Engineer: The target is a DUF4348 domain-containing protein from Saprospiraceae: MIGLLSCRPKADTQHGPETEFKEGQNEFDLLPESFKHFYSEFHKDSLFQIAHVTFPLEGLPDLTDPEYIGDEKFFWSADQWRFHNAMNSDNPKFKVSYTNMGNVLIIETVTDIKYDLTMIRRFAFSNGQWALIYYAGMNKYSVKEK

The starting binder is an antibody Fv: VH: QVQLQESGPGLVKPSETLSLTCTVSGGSSSSIVYEWGWIRQPPGKGLEWIGSISQSLSTEYNPSLKSRVTISVDTSKNQFSLKMNSMTAADTAVYYCARLDLIVQLQQNPTESLYVDYWGQGTLVTVSS VL: QSALTQPPSVSGAPGQRVAISCTGSSATIGPYNFVHWYQQLPRTAPKLLIYGNDKRASGVPDRFSGSQSGTSASLVITGLQPEDEADYFCQSEDSNTDSIVFGTGTKVTVL

Structure prediction before any mutation:
């Protein structure tokens, strides 16, 4: 299995064997140590979490009509924010993936395999700390990119 | 808003095939991900899921019925259908067509499930000579 | 066959609280399952009451509530009304077979 998505023909990559059993934990373990520490703290405490979200937070609600995705920007507000638990679950109905863009942007996706619904969170490193900068709930996207 | 109406014979002979059709009508639905299903209820008894078909035409069937059940969709007629082979007296029941909606939640454990948000009114099917 | 066990009947006087249990296994009511509830009035089709353990369907009064803990779920009716006399069914999915399963059903009688 490849270790990093940014290193395919478009960028440098690390490669792993296909036969290695993968949990979302294996991809997670390869992320920067500063991010892994942040991720743990981010999901432990609601005050820490809110302080490390960039409000107004760009994203999408759950189950947005695919015809309207991309039409208008949606923003989460701090006063309507609901606490996020860690999403690296072992539920086999879901696939968790991480994309590392130069150790400064981490893209987390959680996909409902059966229904092809995907949650996206983007975390950015800026001014010495990580923050959540984008959150889209479970949504169905265009199949053209498959 | 969504309306479901079962149609088909009310009487089926033993060993023959039941064929039911559900006509889907009504206005727009706000649901993005859903399935079409069949559920039955023997008189005075509980509910039994027969099977369902997804928007991508993938089917799932109750394991106890799987060998004799087929569910299909006719999008040109806004219909989906149930065929059940080798009917016996034990198959006498009210048959409901249904729309199954999806709930997904990530904020505790990633979890998803189908539930019935629209039921047809039901049609009694009696298996008798 | 039903994989979820419910009491056959429960009863209460108007204004009282009744609770209906729905007992499964780790495969049917566990950390990766939702429980849904349906009300069936006499000689009618069932209708959705509670979905996702605790979410009320549109038009359902807030005296109905649902919860899930361990391998069991509960439907609670507070302020019991005569029109609540009906059959109640829980529903989940069996993780082993990806099958929808219903509970055995509970008749609620208002005394």
């Amino acid at each position: 299995m490849i270790g990093l998505l940014s290193c395919r023909p478009k960028a440098d990559t690390q490669h792993g064997p296909e036969t290695e059993f993968k949990e979302g934990q294996n991809e997670f373990d390869l992320l920067p140590e500063s991010f892994k520490h942040f991720y743990s703290e981010f999901h432990k405490d609601s005050l820490f979490q809110i302080a490390h979200v960039t409000f107004p937070l760009e994203g999408l609600p759950d189950l947005t009509d695919p015809e309207y995705i991309g039409d208008e920007k949606f923003f989460w507000s701090a006063d309507q924010w609901r606490f996020h638990n860690a999403m690296n679950s072992d539920n086999p109905k879901f696939k968790v993936s991480y994309t590392n863009m130069g150790n400064v942007l981490i893209i987390e996706t959680v996909t409902d395999i059966k229904y092809d619904l995907t949650m996206i969170r983007r975390f950015a490193f800026s001014n010495g700390q990580w923050a959540l900068i984008y959150y889209a709930g479970m949504n169905k996207y265009s199949v053209k990119e498959k | 808003q969504v309306q479901l109406q079962e149609s088909g014979p009310g009487l089926v002979k033993p060993s023959e095939t039941l064929s039911l059709t559900c006509t889907v009508s009504g206005g727009s639905s706000s649901s993005i991900v859903y399935e079409w299903g069949w559920i039955r209820q023997p008189p005075g008894k509980g509910l039994e899921w027969i099977g369902s078909i997804s928007q991508s035409l993938s089917t799932e069937y109750n394991p106890s019925l799987k060998s004799r059940v087929t569910i299909s969709v006719d999008t040109s007629k806004n219909q989906f259908s149930l065929k059940m082979n080798s009917m016996t007296a034990a198959d006498t029941a009210v048959y409901y067509c249904a729309r199954l909606d999806l709930i997904v939640q990530l904020q505790q454990n990633p979890t998803e499930s189908l539930y019935v948000d629209y039921w047809g009114q039901g049609t009694l099917v009696t298996v008798s000579s | 066959q039903s994989a979820l066990t419910q009491p056959p009947s429960v009863s209460g006087a108007p204004g009282q609280r009744v609770a209906i249990s729905c007992t499964g296994s780790s495969a049917t009511i566990g950390p990766y399952n939702f429980v849904h509830w349906y009300q069936q009035l006499p000689r009618t089709a069932p209708k959705l009451l509670i979905y996702g353990n605790d979410k009320r369907a549109s038009g359902v009064p807030d005296r109905f509530s649902g919860s899930q803990s361990g391998t069991s779920a509960s439907l609670v009716i507070t302020g019991l009304q005569p029109e609540d006399e009906a059959d109640y069914f829980c529903q989940s999915e069996d993780s082993n077979t990806d099958s929808i399963v219903f509970g055995t059903g509970t008749k609620v009688t208002v005394l």

Where do they meet?

Analyst: The structures and binding effects are all predictions, and may be mistaken. Numbering runs sequentially along each chain, with binder residues marked heavy-chain or light-chain.

CDR-H3 covers a hydrophobic target patch of Met87, Phe94, Met119 and Met138, beside a loop containing Asn85. Heavy-chain Val33, Glu35 and Leu102 gather around target Tyr115, while target Lys93 and Lys114 form salt bridges with binder glutamates.

Engineer: Does heavy-chain L102M with light-chain D98H improve recognition of the target?

Analyst: No, predicted recognition worsens sharply. The methionine keeps target Tyr115 and adds Leu117, while the histidine loses a faint contact with target Lys93. The salt bridge from heavy-chain Glu35 to target Lys114 also disappears, which may contribute. The starting design remains the current lead.

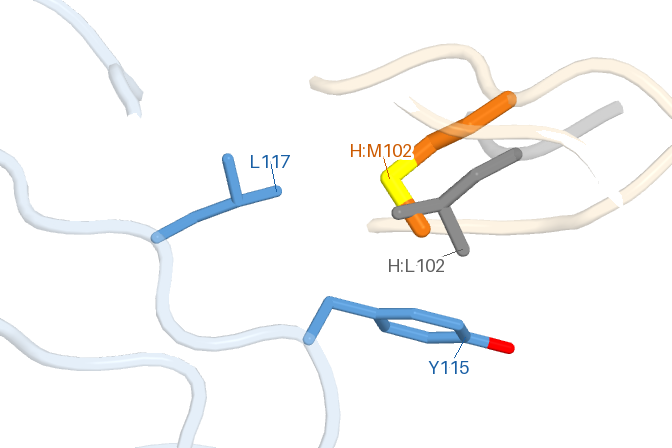
Heavy-chain L102M beside target Tyr115 and Leu117, with the old side chain gray, the new one orange and target residues blue. Here and below, any dashes link polar atoms that lie close in one sampled model; the text goes by what most predictions agree on, which may be fewer bonds.

Engineer: Were the binder to carry heavy-chain I32Y and P110I, how would it fare?

Analyst: Likely on par with the current lead, so neither is kept. The tyrosine adds target Lys140 and a hydrogen bond to the Thr64 backbone, and the isoleucine trades target Ser89 for Met87 and Val110. Losing the salt bridge from heavy-chain Glu112 to target Lys93 may offset those gains.

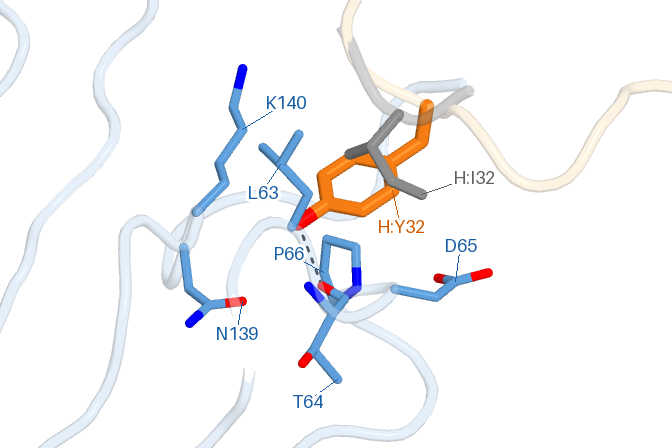
Heavy-chain I32Y with target Leu63, Thr64, Asp65, Pro66 and Lys140.

Engineer: What does heavy-chain V33W do to affinity?

Analyst: It reduces predicted affinity. Valine rests against target Tyr115 and Leu117, whereas tryptophan leaves Tyr115 and reaches Leu63 and Lys140. Light-chain Asp98 replaces heavy-chain Glu35 as the partner of target Lys114, suggesting that the bulky ring disturbs its neighbors.

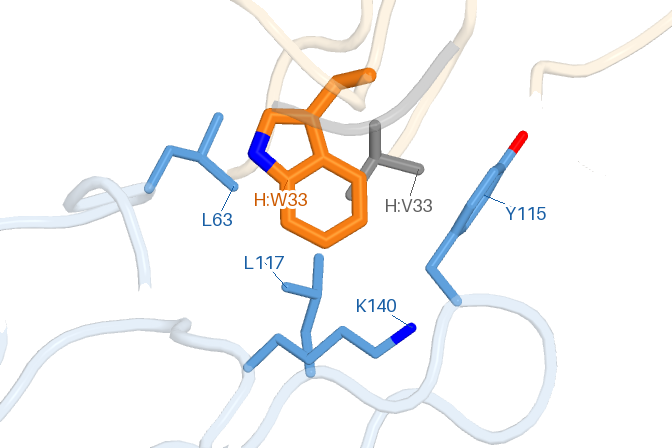
Heavy-chain V33W with target Leu63, Tyr115, Leu117 and Lys140.

Engineer: Do heavy-chain I32Q, L106R and L114F improve recognition?

Analyst: No, modelled recognition worsens, and the pose shifts. Glutamine exchanges packing for hydrogen bonds to the backbone of target Leu63 and Thr64, and phenylalanine firms up a contact with target Tyr115. Arginine bonds to the target Asn85 backbone but abandons Met87 and Met138 and approaches Arg121. Charge repulsion is plausible, though no mutation is isolated.

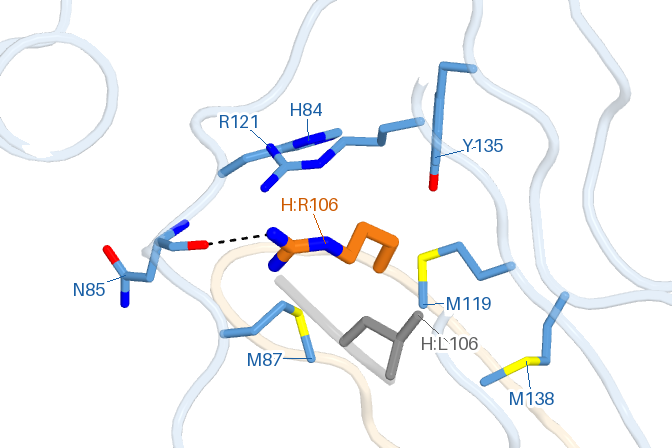
Heavy-chain L106R with target Asn85, Met87, Met119 and Arg121.

Engineer: How would a mutant with heavy-chain L102R and V104G fare?

Analyst: Likely far worse than the current lead. The original leucine touches target Tyr115, and the valine Phe94 and Met138. Adding charge and removing a side chain could undermine that hydrophobic packing, but the mutant cannot be placed reliably, so its contacts are unknown.

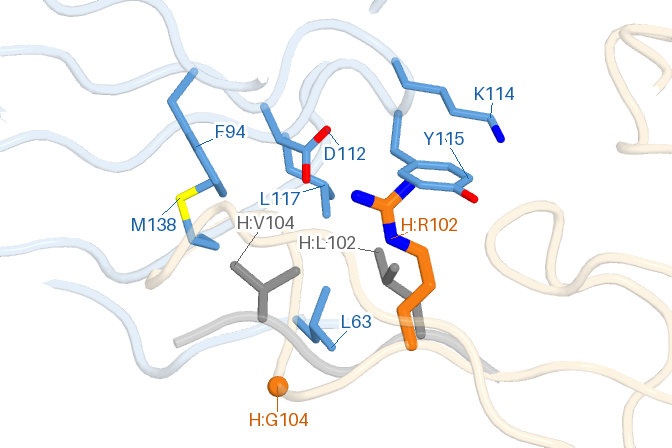
Heavy-chain L102R and V104G laid onto the earlier design's pose, with target Phe94, Tyr115 and Met138.

Engineer: What does heavy-chain P110L with light-chain Y32N do to affinity?

Analyst: It raises predicted affinity, and this mutant becomes the current lead. Leucine gives up proline's contacts with target Ser89 and Asn91, keeps Phe94 and reaches Met138. Asparagine loses tyrosine's hold on target Asp90 and Asn91. Heavy-chain Gln108 gains a backbone hydrogen bond with target Asn85, so CDR-H3 may sit better, though neither mutation can be credited alone.

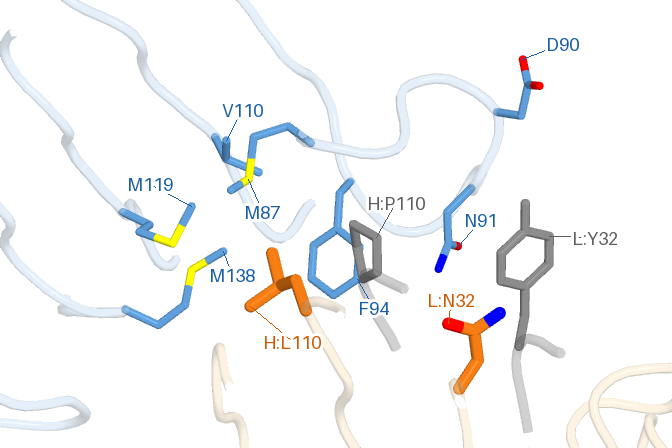
Heavy-chain P110L and light-chain Y32N with target Asp90, Asn91, Phe94 and Met138.

Engineer: Does heavy-chain Q108G confer improved recognition?

Analyst: Yes, predicted recognition improves, and the mutation joins the current lead. Glutamine pairs backbone to backbone with target Asn85, and glycine extends that pairing to Phe83. Without a side chain, it can probably adopt a shape that brings the backbones closer.

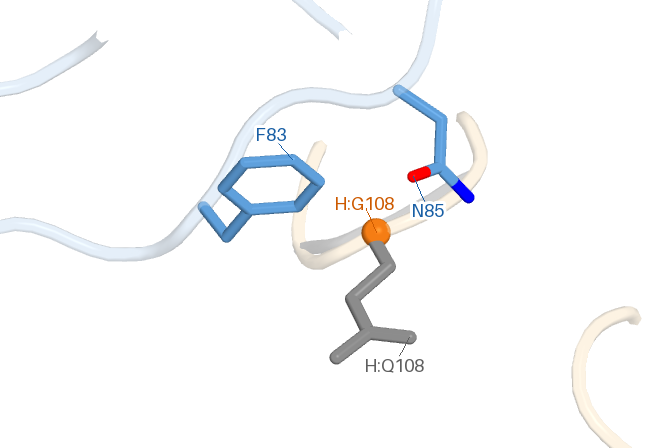
Heavy-chain Q108G with target Phe83 and Asn85.

Engineer: Were it to carry heavy-chain L102A, L110H and L114V, how would it compare?

Analyst: Likely far worse. Alanine still touches target Tyr115, and valine only grazes it, as its predecessor does. Histidine meets target Met87 in place of Phe94, Met119 and Met138, which leucine covers in the current lead. A polar ring may suit that patch poorly, though the other mutations could contribute.

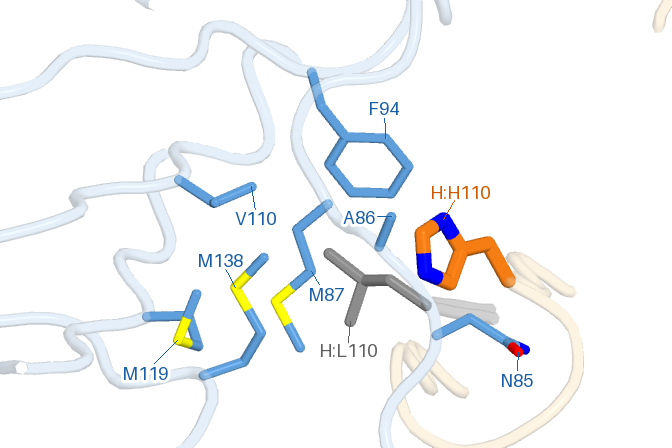
Heavy-chain L110H with target Met87, Phe94, Met119 and Met138.

Engineer: What does heavy-chain L110S alone do to affinity?

Analyst: It greatly reduces computed affinity. Serine keeps target Phe94 and bonds through its backbone to Asn91, but loses Met119 and Met138. Heavy-chain Gly108 also lets go of target Phe83. I infer that leucine both fills the patch and steadies the loop.

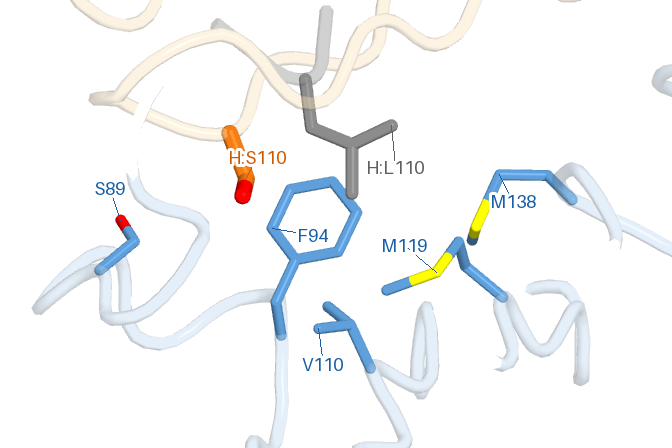
Heavy-chain L110S with target Phe94, Met119 and Met138.

Engineer: Does heavy-chain L102F improve recognition?

Analyst: No, it is predicted to be far worse. The ring keeps target Tyr115 and adds Leu63 and Leu117. However, heavy-chain Val33 loses target Tyr115, and heavy-chain Glu35 loses its bonds to target Tyr115 and Lys114. The extra bulk seems to displace interactions worth more than those it adds.

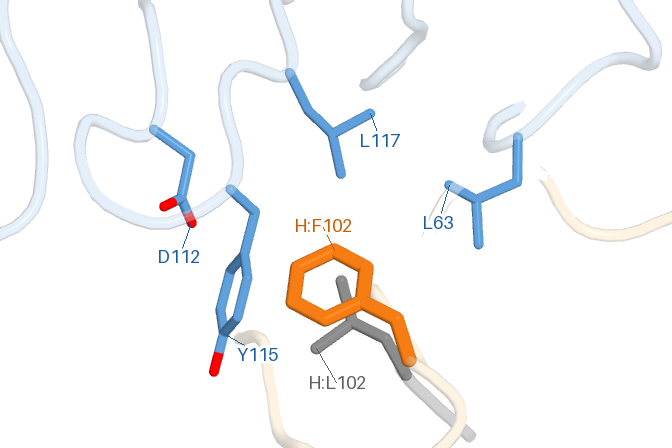
Heavy-chain L102F with target Leu63, Asp112, Tyr115 and Leu117.

Engineer: How would heavy-chain L106V and G108Y fare together?

Analyst: Likely worse than the current lead. The shorter valine holds target Met87 and Met119 but no longer reaches His84 or Tyr135. Tyrosine has a hydrogen bond to target Asn85 but lacks glycine's backbone pairing. Lost reach and lost flexibility could each matter.

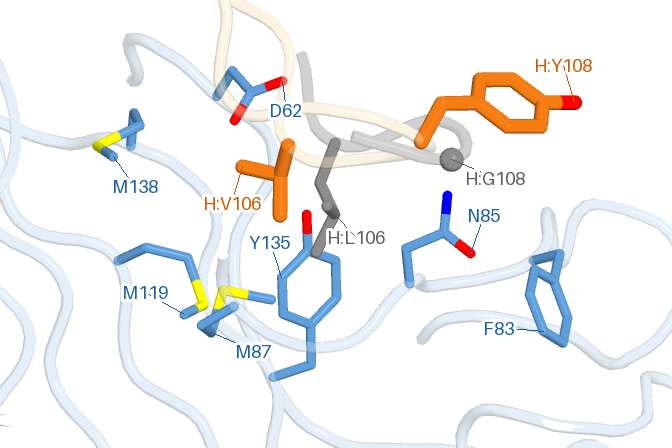
Heavy-chain L106V and G108Y with target Phe83, Asn85, Met87, Met119 and Tyr135.

Engineer: What do heavy-chain L106F, L110W and L114S do to affinity?

Analyst: They reduce predicted affinity steeply. Phenylalanine keeps target His84 and Met87 but loses Met119 and Tyr135. Tryptophan leaves target Phe94 and spreads toward Asp62 and Tyr135, while serine gains a hydrogen bond to target Tyr115. The pose shifts, perhaps because the larger rings cannot fit the original arrangement together.

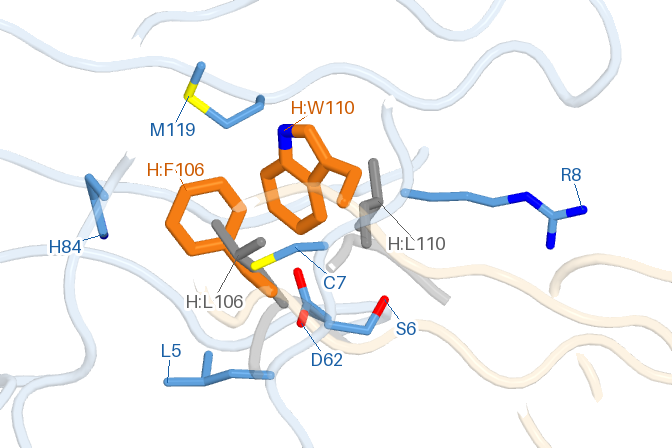
Heavy-chain L106F and L110W with target residues including Asp62, His84 and Met119.

Engineer: Does heavy-chain Q107E give better recognition?

Analyst: No, computed recognition is much worse. Both side chains lie against target Arg82, and glutamate forms no salt bridge despite the opposite charge. Heavy-chain Gly108 loses its backbone pairing with target Phe83 and Asn85, bonding to Asn85 differently. That disturbance may explain the cost.

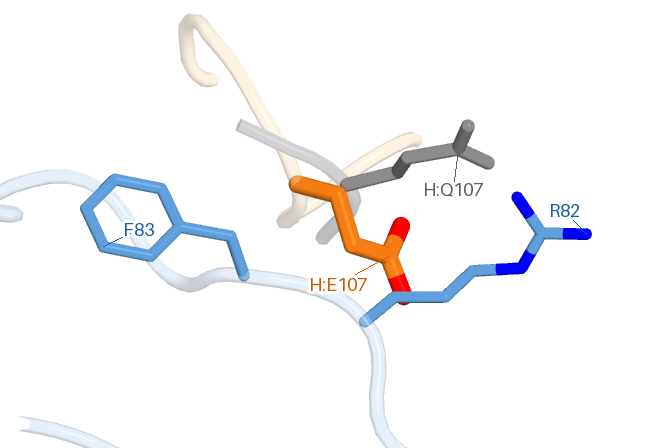
Heavy-chain Q107E with target Arg82 and Phe83.

Engineer: Were the binder to carry heavy-chain L102V and light-chain D98E, how would it do?

Analyst: Likely far worse. Valine still contacts target Tyr115, but glutamate loses the salt bridge that aspartate makes to target Lys93 in the current lead. That may contribute, although the contacts do not fully explain so large a drop.

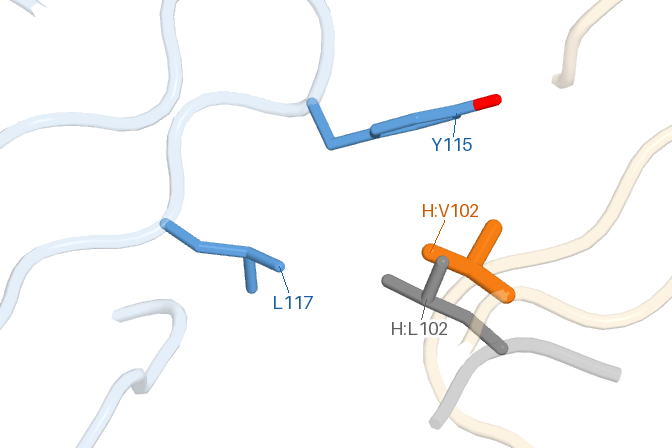
Heavy-chain L102V with target Tyr115 and Leu117.

Engineer: What happens to affinity with heavy-chain V33G and G108D plus light-chain D98N?

Analyst: It is expected to fall sharply. Glycine loses valine's packing against target Tyr115 and Leu117, aspartate forfeits the backbone pairing with target Phe83 and Asn85, and neutral asparagine cannot form the salt bridge to target Lys93. Any of these losses could matter.

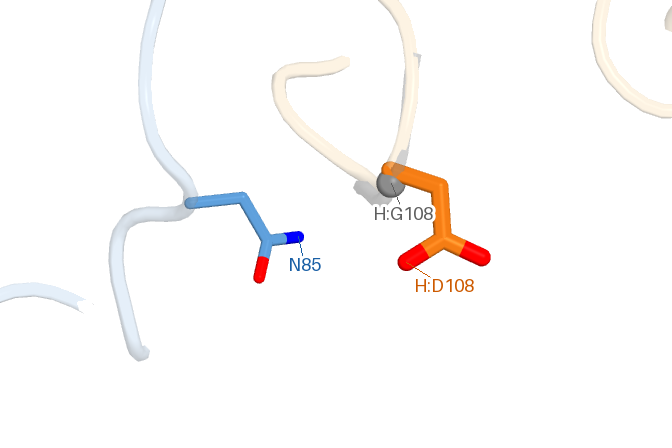
Heavy-chain G108D with target Asn85, the old binder laid onto the new pose.

Engineer: Does heavy-chain L106Y with light-chain N32D and S95D improve recognition?

Analyst: Yes, predicted recognition improves, making this the current lead. Tyrosine keeps leucine's contacts, adds target Arg121 and Asn85, and hydrogen-bonds to the latter's backbone. Light-chain Asp32 only brushes target Asn91, light-chain position 95 still makes no lasting contact, and light-chain Asp98 loses its salt bridge. A ring with a hydroxyl plausibly suits this partly polar edge of the patch, but its effect is not isolated.

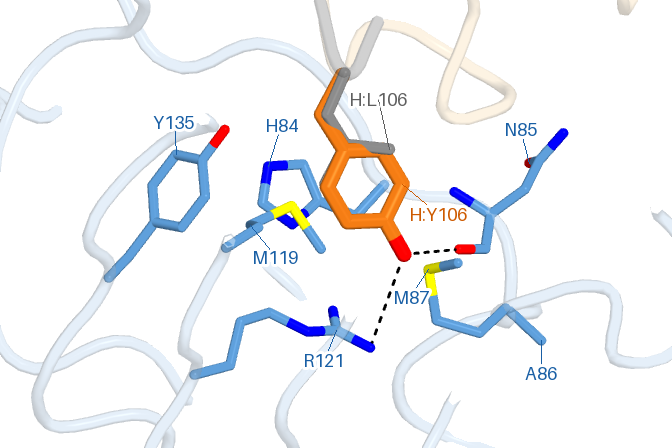
Heavy-chain L106Y with target His84, Asn85, Met87, Met119, Arg121 and Tyr135.

Engineer: How would heavy-chain L102W, G108L and N109R fare?

Analyst: Likely far worse than the current lead. Tryptophan adds target Leu63, Leu117, Met138 and a hydrogen bond to Asp112. Leucine loses glycine's backbone pairing, and arginine trades a hydrogen bond with target Asn85 for a salt bridge with Asp90. The gains apparently cannot compensate for a looser hold on the target loop, or for possible crowding by tryptophan.

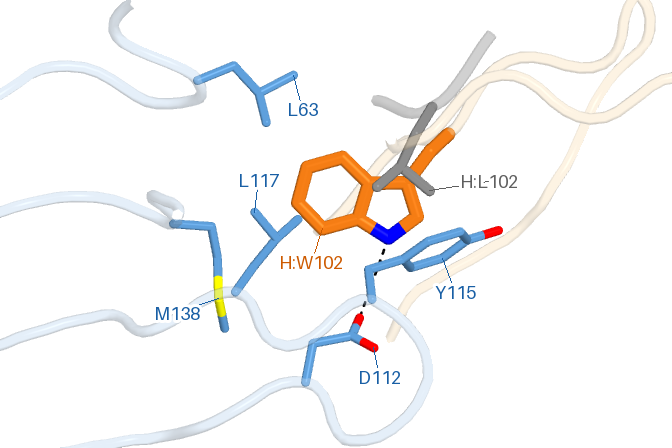
Heavy-chain L102W with target Leu63, Asp112, Tyr115, Leu117 and Met138.

Engineer: Which design is best overall?

Analyst: The one carrying heavy-chain L106Y, Q108G and P110L with light-chain Y32D and S95D. It is predicted to bind far better than the start, with a confidently modelled interface. Its sequence is: VH: QVQLQESGPGLVKPSETLSLTCTVSGGSSSSIVYEWGWIRQPPGKGLEWIGSISQSLSTEYNPSLKSRVTISVDTSKNQFSLKMNSMTAADTAVYYCARLDLIVQYQGNLTESLYVDYWGQGTLVTVSS VL: QSALTQPPSVSGAPGQRVAISCTGSSATIGPDNFVHWYQQLPRTAPKLLIYGNDKRASGVPDRFSGSQSGTSASLVITGLQPEDEADYFCQSEDDNTDSIVFGTGTKVTVL

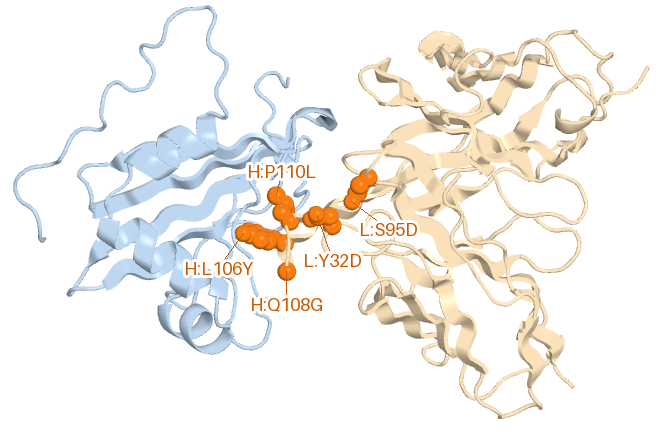
The whole final complex, with the target pale blue, the binder pale orange and side chains that differ from the start as orange spheres.

Engineer: What does this target want from a binder?

Analyst: The predictions favor a CDR-H3 that covers the hydrophobic patch while pairing with the backbone of target Phe83 and Asn85. Glycine at heavy-chain 108 and leucine at 110 have the most direct support. Tyrosine at heavy-chain 106 appears to combine packing with hydrogen bonding, and heavy-chain Val104, Gln107 and Asn109 complete the fit.

Around target Tyr115, they favor moderately sized aliphatic side chains, heavy-chain Val33 and Leu102. Every mutant replacing that leucine is predicted to be far worse, though only phenylalanine appears alone. Acidic partners for the target's lysines persist too: heavy-chain Glu35 for Lys114 and light-chain Glu93 for Lys93.

On the heavy chain, the predictions disfavor large rings at 33 and 102, glutamate at 107, polar residues at 110 and, judging from combined mutations, replacing glycine at 108. Extra contacts seem to help only when the backbone pairing and the arrangement around target Tyr115 survive.